# Editing a minibinder against intracellular chorismate mutase

The binder covers a mostly helical surface of intracellular chorismate mutase, where methionine, isoleucine and leucine side chains lie among charged residues. The structures and binding outcomes described here all come from computation, and none has been measured.

Target sequence: MNAETVDAPDATNIDDLRHEIDRLDAEILAAVQRRTEVSQAIGKARMASGGTRLVHSREMKVIQRYSTLGPEGKDLAILLLRLGRGRLGH

Starting binder, 88 residues: PSKAELMARLLELIEEAIEAAKNGDVDRILEKANQIKEVAEKMEGLGRIKAEYYIGRAEEVADLIDNGEDSTDGIQDLKETAEIIRAN

Computed backbone of the complex, before any changes:
């Protein structure tokens, strides 16, 4: 089994890679949309049960998790947190 | 103001907010958060979003201090958020 192959690129090879990118983007978008829905549902449930002040420590854990992608991963985490809070949540 | 000038002003205000938080100076933290808000309103894109995130963290630290609660973790989070902003 050849688990790693880096063939000389041609137009067909690049086109196949672009189609893979398109599929990955669709998966990422769907996951972000679902994450946003789940995060907002959690926020609503916490409001209904009196809420706690533990939000920022969990958010820093999320930021740390994405930091494995490098500095841009932390930026991505901040954007995901903003989506999960809604526009009024900051 | 240029994007670079807005970023420089933002970082200056962030440093002042961290110092105010270390000193437990709630009024000054909130003053700096408001000044950051004014800068953020002139910014666009990711820079604005990161500035707005910082404002929320600073307001939470001010709230902890004002309520007599432990702010140590909150102040550390301010420092870490500042590093995220500096990294662009």
């Amino acid at each position: 089994m050849n688990a790693e192959t880096v063939d000389a690129p041609d137009a067909t090879n690049i086109d196949d890679l672009r189609h893979e990118i398109d599929r990955l983007d669709a998966e990422i978008l769907a996951a972000v949309q679902r994450r946003t829905e789940v995060s907002q549902a959690i926020g609503k449930a916490r409001m209904a049960s009196g809420g706690t002040r533990l939000v920022h420590s969990r958010e820093m854990k999320v930021i740390q998790r994405y930091s494995t992608l490098g500095p841009e991963g932390k930026d991505l985490a901040i954007l995901l947190l903003r989506l999960g809070r809604g526009r009024l949540g900051h | 103001p240029s994007k670079a000038e807005l970023m420089a002003r933002l970082l200056e205000l962030i440093e002042e907010a961290i110092e105010a938080a270390k000193n437990g100076d709630v009024d000054r933290i909130l003053e700096k958060a408001n000044q950051i808000k004014e800068v953020a309103e002139k910014m666009e894109g990711l820079g604005r979003i990161k500035a707005e995130y910082y404002i929320g963290r600073a307001e939470e630290v001010a709230d902890l201090i004002d309520n007599g609660e432990d702010s140590t973790d909150g102040i550390q989070d301010l420092k870490e958020t500042a590093e995220i902003i500096r990294a662009n």

The starting binder meets this surface with helices 3 and 4, covering the target's nonpolar M60, I63, I78, L79 and L81 and forming salt bridges with its R53, E59, D75 and R82. Each candidate is made from the running best, initially the starting design, and compared with it.

## Candidate 1: K50→L

K50→L weakens predicted binding. The binder's lysine, on helix 3, forms a salt bridge with target D75. Leucine cannot pair with that charge, which may be why the candidate has no reliable placement on the target.

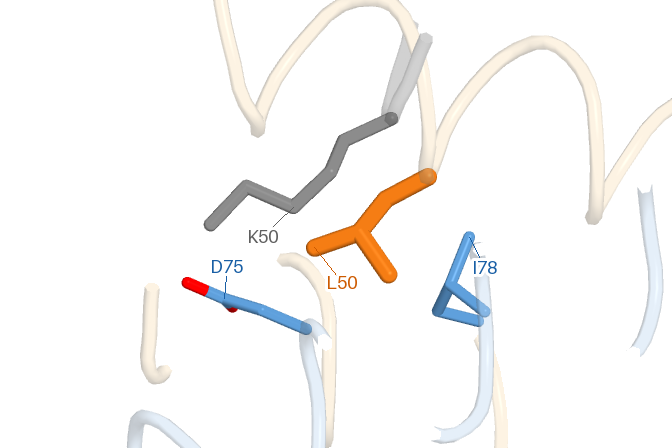
K50→L near target D75 and I78, with the old side chain gray, the new one orange and target residues blue. The close-ups each come from a single predicted structure, whose polar contacts are dashed; the text follows the consensus of the predictions, so the two can differ.

## Candidate 2: L46→R/Y53→N

With L46→R/Y53→N, predicted binding is weaker. On helix 3, binder L46 rests against target D75 and L79, while binder Y53 hydrogen-bonds to target E59 and covers I63, I78 and L81. The new arrangement is uncertain. Lost nonpolar packing is a plausible cause, but neither edit can be blamed alone.

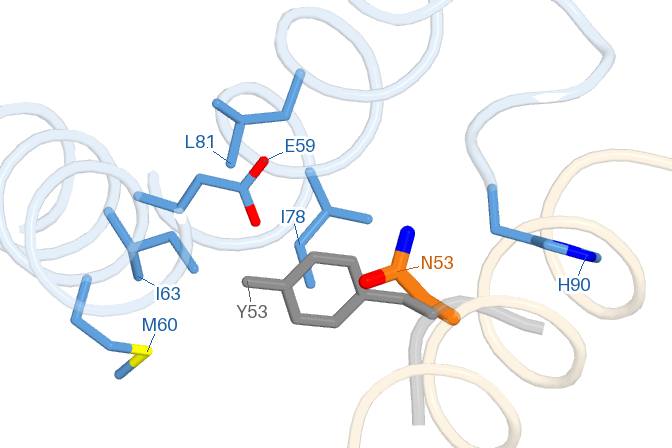
Y53→N overlaid on the earlier pose, near target E59, I63, I78 and L81.

## Candidate 3: E52→M

E52→M is predicted to weaken binding. This helix 3 glutamate pairs with target R82, and the methionine version cannot be positioned with confidence. The negative charge probably matters here.

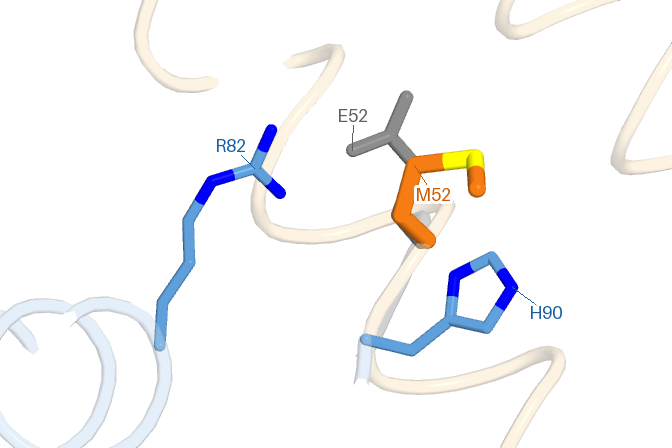
E52→M overlaid on the earlier pose, beside target R82 and H90.

## Candidate 4: L46→V/I84→W

L46→V/I84→W gives weaker predicted binding. Valine shortens the side chain touching target D75 and L79, while tryptophan enlarges the helix 4 residue against target K74 and I78. Either could spoil the fit, and no dependable structure emerges to tell them apart.

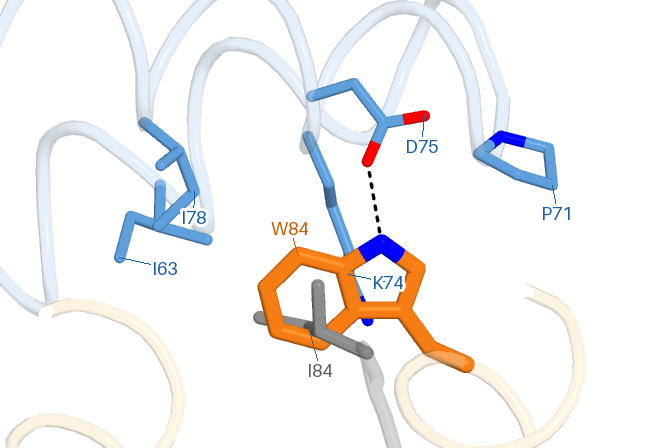
I84→W among target I63, K74, D75 and I78.

## Candidate 5: I49→D

After I49→D, predicted binding is weaker. Binder I49, on helix 3, lies against target L79 and R82. Where aspartate would sit is unclear, but a short, charged side chain is probably a poor substitute for that nonpolar contact.

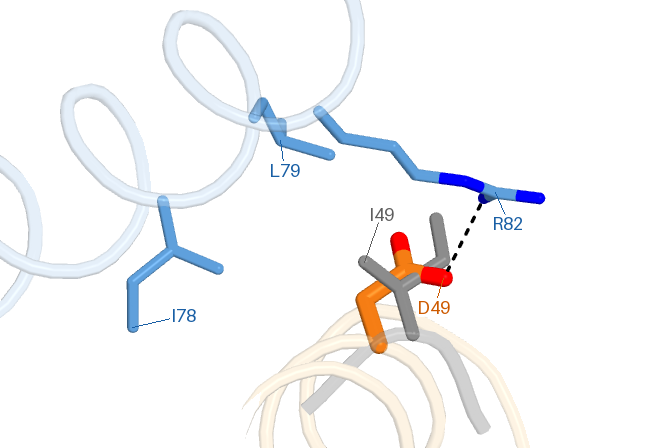
I49→D near target I78, L79 and R82.

## Candidate 6: D63→A

D63→A leaves predicted binding essentially unchanged. The helix 3 aspartate forms a salt bridge with target R53, whereas alanine makes no lasting contact, so this bridge seems dispensable. The starting design remains the running best.

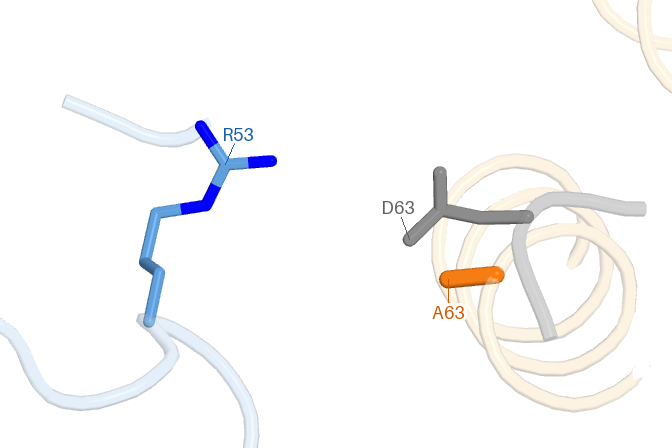
D63→A beside target R53.

## Candidate 7: Y53→F

Y53→F is predicted to strengthen binding and becomes the running best. Removing the hydroxyl costs the hydrogen bond to target E59, but the ring keeps target I63, I78 and L81 and adds M60. A wholly nonpolar ring appears to suit these hydrophobic neighbours better.

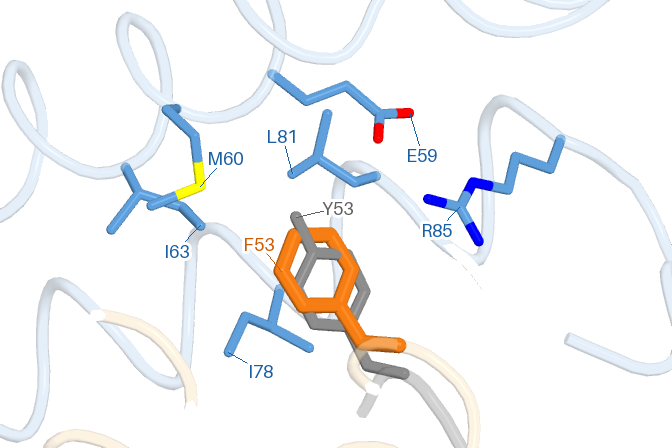
Y53→F among target E59, M60, I63, I78 and L81.

## Candidate 8: D77→Y

With D77→Y, predicted binding is much stronger, and the edit is carried forward. The helix 4 aspartate touches only target M60. Tyrosine spreads across target H56, E59, M60 and I63 and hydrogen-bonds to E59, probably filling space that aspartate leaves open.

Nearby contacts rearrange: binder F53 gives up target M60 and I63, while binder E60 gains a salt bridge with target R85.

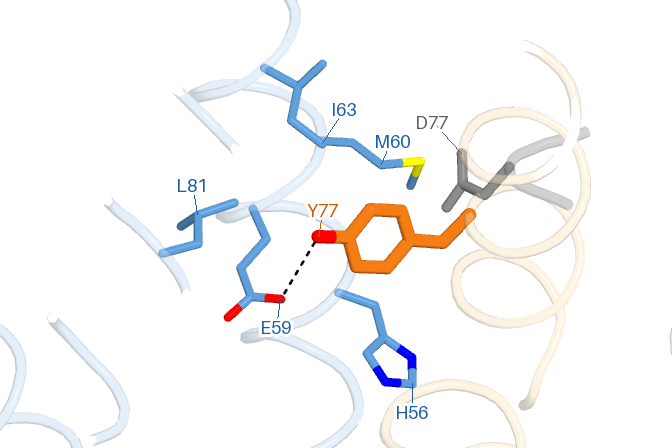
D77→Y among target H56, E59, M60 and I63.

## Candidate 9: R57→I

R57→I greatly weakens predicted binding. Binder R57, on helix 3, pairs with target E59 and lies against target R85 despite their like charges. Isoleucine has neither the charge nor the reach, which may explain why no trustworthy pose is found.

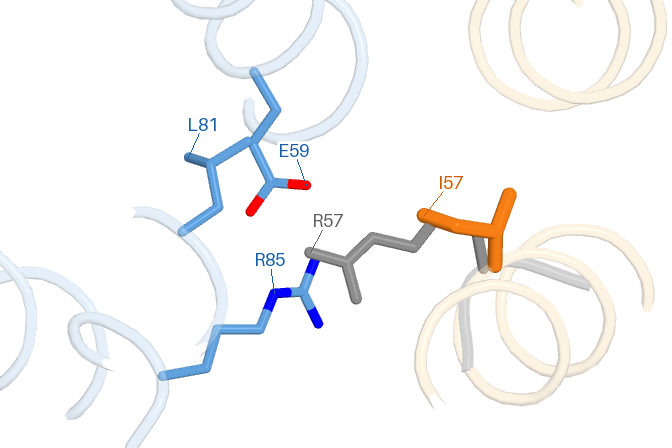
R57→I overlaid on the earlier pose, near target E59, L81 and R85.

## Candidate 10: E60→S

For E60→S, predicted binding is much weaker. The helix 3 glutamate touches target T52, hydrogen-bonds to H56 and forms a salt bridge with R85. Serine keeps only the hydrogen bond, and binder R57 also loses its packing against target R85. Glutamate's length and charge seem to secure this region.

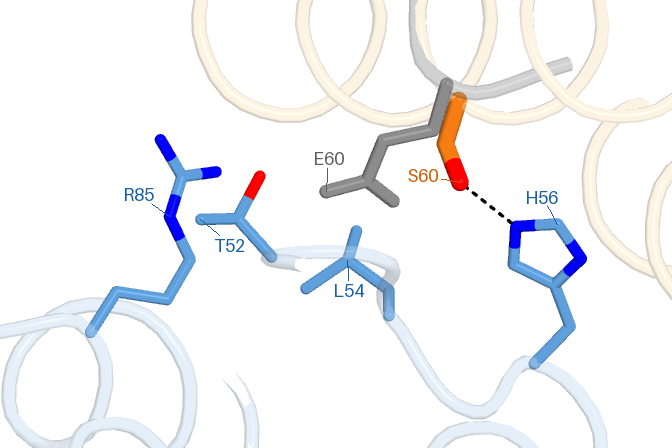
E60→S near target T52, H56 and R85.

## Candidate 11: R57→Y

R57→Y is predicted to weaken binding sharply. The binder shifts, and tyrosine touches target H56 and M60 and hydrogen-bonds to their backbone. These contacts apparently cannot replace the lost salt bridges, from binder R57 to target E59 and from binder E60 to target R85.

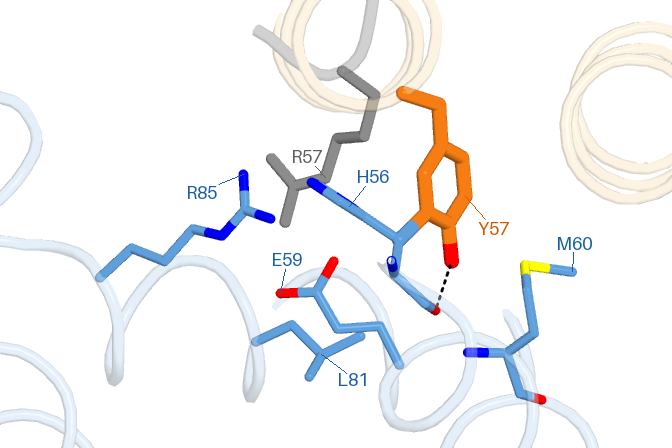
R57→Y among target H56, E59, M60 and R85.

## Candidate 12: R57→E

R57→E makes predicted binding far weaker. The new glutamate pairs with target R85 but sits near the negative target E59, and binder E60 loses its links to target T52, H56 and R85. Taken together, the replacements suggest that this position needs a positive partner for target E59.

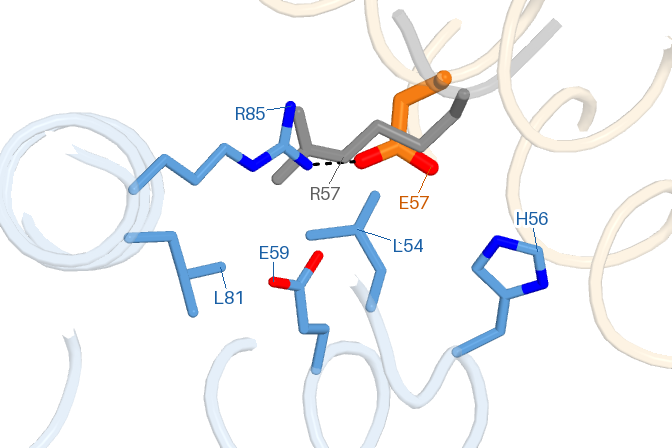
R57→E near target H56, E59 and R85.

## Candidate 13: G56→E/T81→L

With G56→E/T81→L, predicted binding is stronger, and both edits join the running best. Neither original residue has a steady target contact. Binder E56, on helix 3, now forms a salt bridge with target R85, while binder L81, on helix 4, just grazes target I63 and I78. Both new residues also generally favor helices more than those they replace. The gain cannot be assigned to either alone.

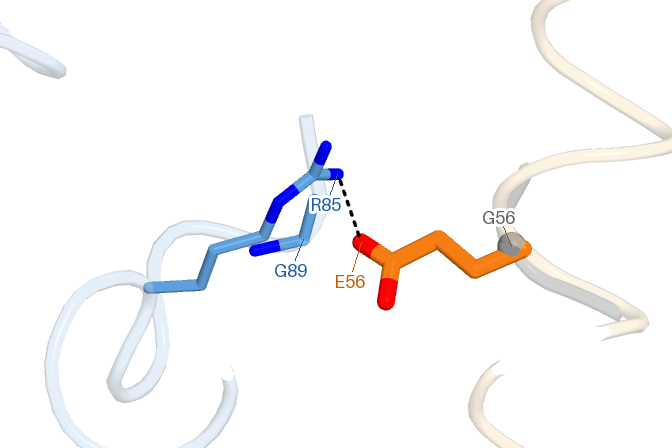
G56→E beside target R85 and G89.

## Candidate 14: L81→S

L81→S weakens predicted binding considerably. Leucine's faint contact with target I63 and I78 gives way to serine's faint contact with target K74, which hardly explains so large a loss. However, the pose moves and binder E60 loses its bridge to target R85, so leucine may help hold the interface in position.

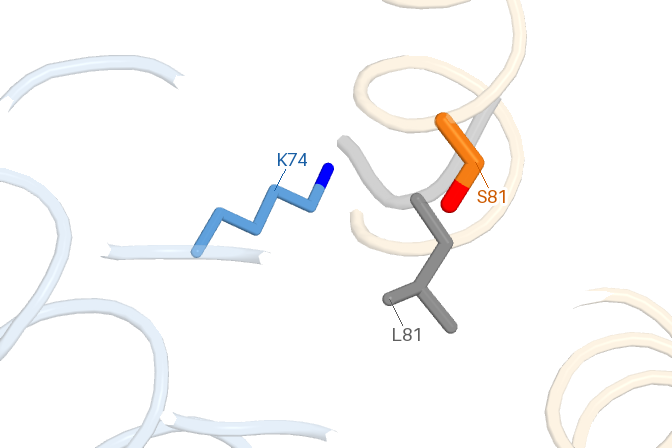
L81→S near target K74, with the old binder overlaid on the new pose.

## Candidate 15: I49→D

On the current running best, I49→D is predicted to weaken binding. Like isoleucine, aspartate touches target L79, and it makes a salt bridge with target R82. The cost of stripping water from a charged group may outweigh that new pairing.

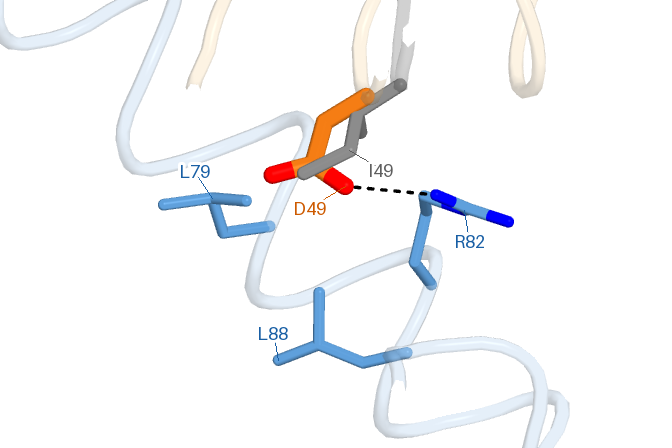
I49→D beside target L79, R82 and L88.

## Candidate 16: Y77→D

After Y77→D, predicted binding is far weaker. The restored aspartate touches only target M60, giving up tyrosine's contacts with target H56, E59 and I63. This reversal supports the idea that the broad ring anchors helix 4.

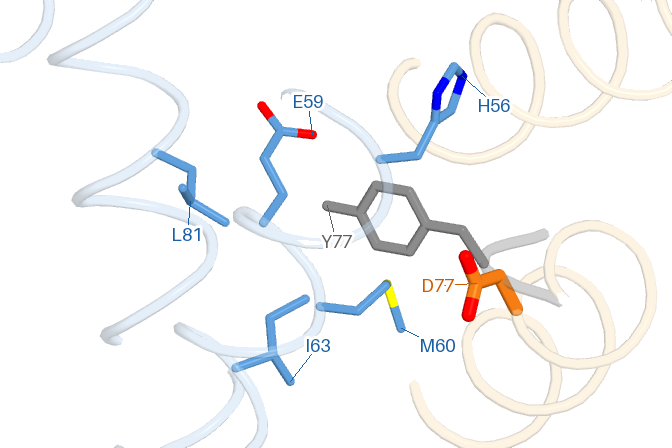
Y77→D among target H56, E59, M60 and I63.

## Candidate 17: Y77→R

Y77→R gives much weaker predicted binding. In a shifted pose, arginine lies against target V55 and M60 and hydrogen-bonds to the backbone of target H56, but lacks tyrosine's contacts with target E59 and I63. Size alone seems insufficient here.

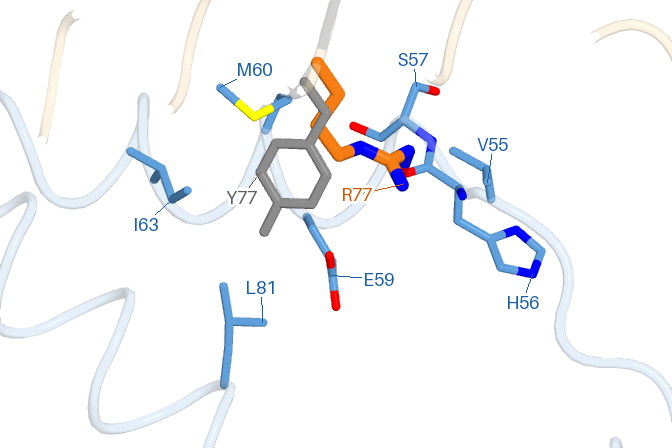
Y77→R near target V55, H56, E59 and M60.

## Candidate 18: V61→G/D73→T

V61→G/D73→T is predicted to weaken binding greatly. Binder position 61, on helix 3, only brushes target H56 before and after, while position 73, on helix 4, moves from target M60 to H56. Binder Y77 loses its packing and hydrogen bond with target E59. Glycine may loosen the helix, or threonine may disturb the nearby tyrosine; their effects cannot be separated.

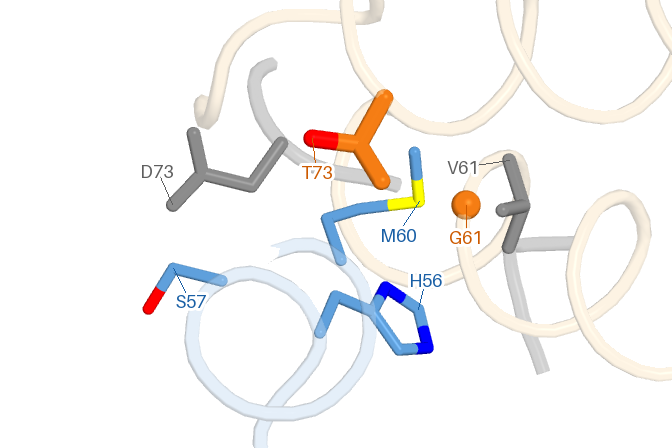
V61→G/D73→T near target H56, S57 and M60.

## Candidate 19: I49→K

With I49→K, predicted binding is much weaker. Lysine stays against target R82, with a backbone hydrogen bond, but loses target L79, and binder R57 loses its bridge to target E59. Since either charge fares worse than isoleucine, this position appears to prefer a nonpolar side chain.

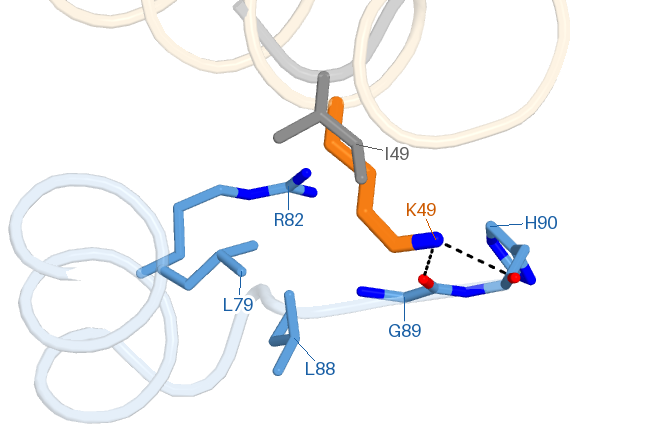
I49→K near target L79, R82 and H90.

## The overall best design

Candidate 13 is the overall best. It carries Y53→F/G56→E/D77→Y/T81→L, its modelled interface is confident, and its predicted binding is much stronger than the starting design's.

Final sequence: PSKAELMARLLELIEEAIEAAKNGDVDRILEKANQIKEVAEKMEGLGRIKAEFYIERAEEVADLIDNGEDSTDGIQYLKELAEIIRAN

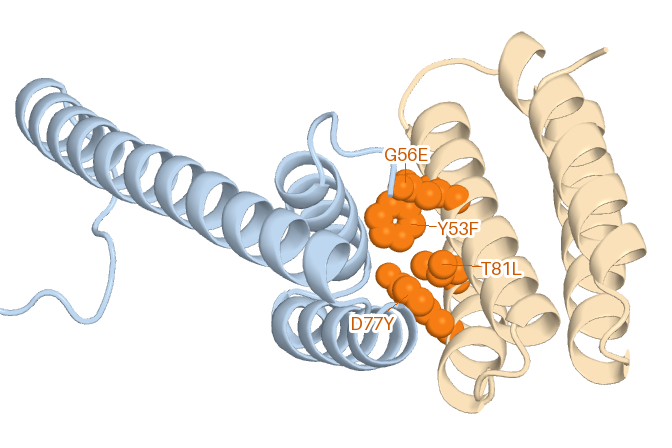
The final complex, with the target pale blue, the binder pale orange and side chains changed from the start as orange spheres.

## What this target wants from a binder

The predictions favor aromatic rings over the target's hydrophobic patch: phenylalanine at binder position 53 against target I78 and L81, and especially tyrosine at 77, spanning target H56, E59, M60 and I63. They also favor nonpolar side chains at binder positions 49 and 81, here isoleucine and leucine.

Around these, they favor complementary charges: binder R57 with target E59, binder E60 with target R85 and, on less certain structural evidence, binder K50 with target D75 and binder E52 with target R82. Binder E56 fits this pattern but is untested alone, while the bridge from binder D63 appears optional in the starting design.

The predictions argue against a charge at binder position 49, serine at 60 or 81, and replacing binder R57 or Y77. A new salt bridge or hydrogen bond can accompany weaker predicted binding, so each edit has to be weighed against the contacts it displaces.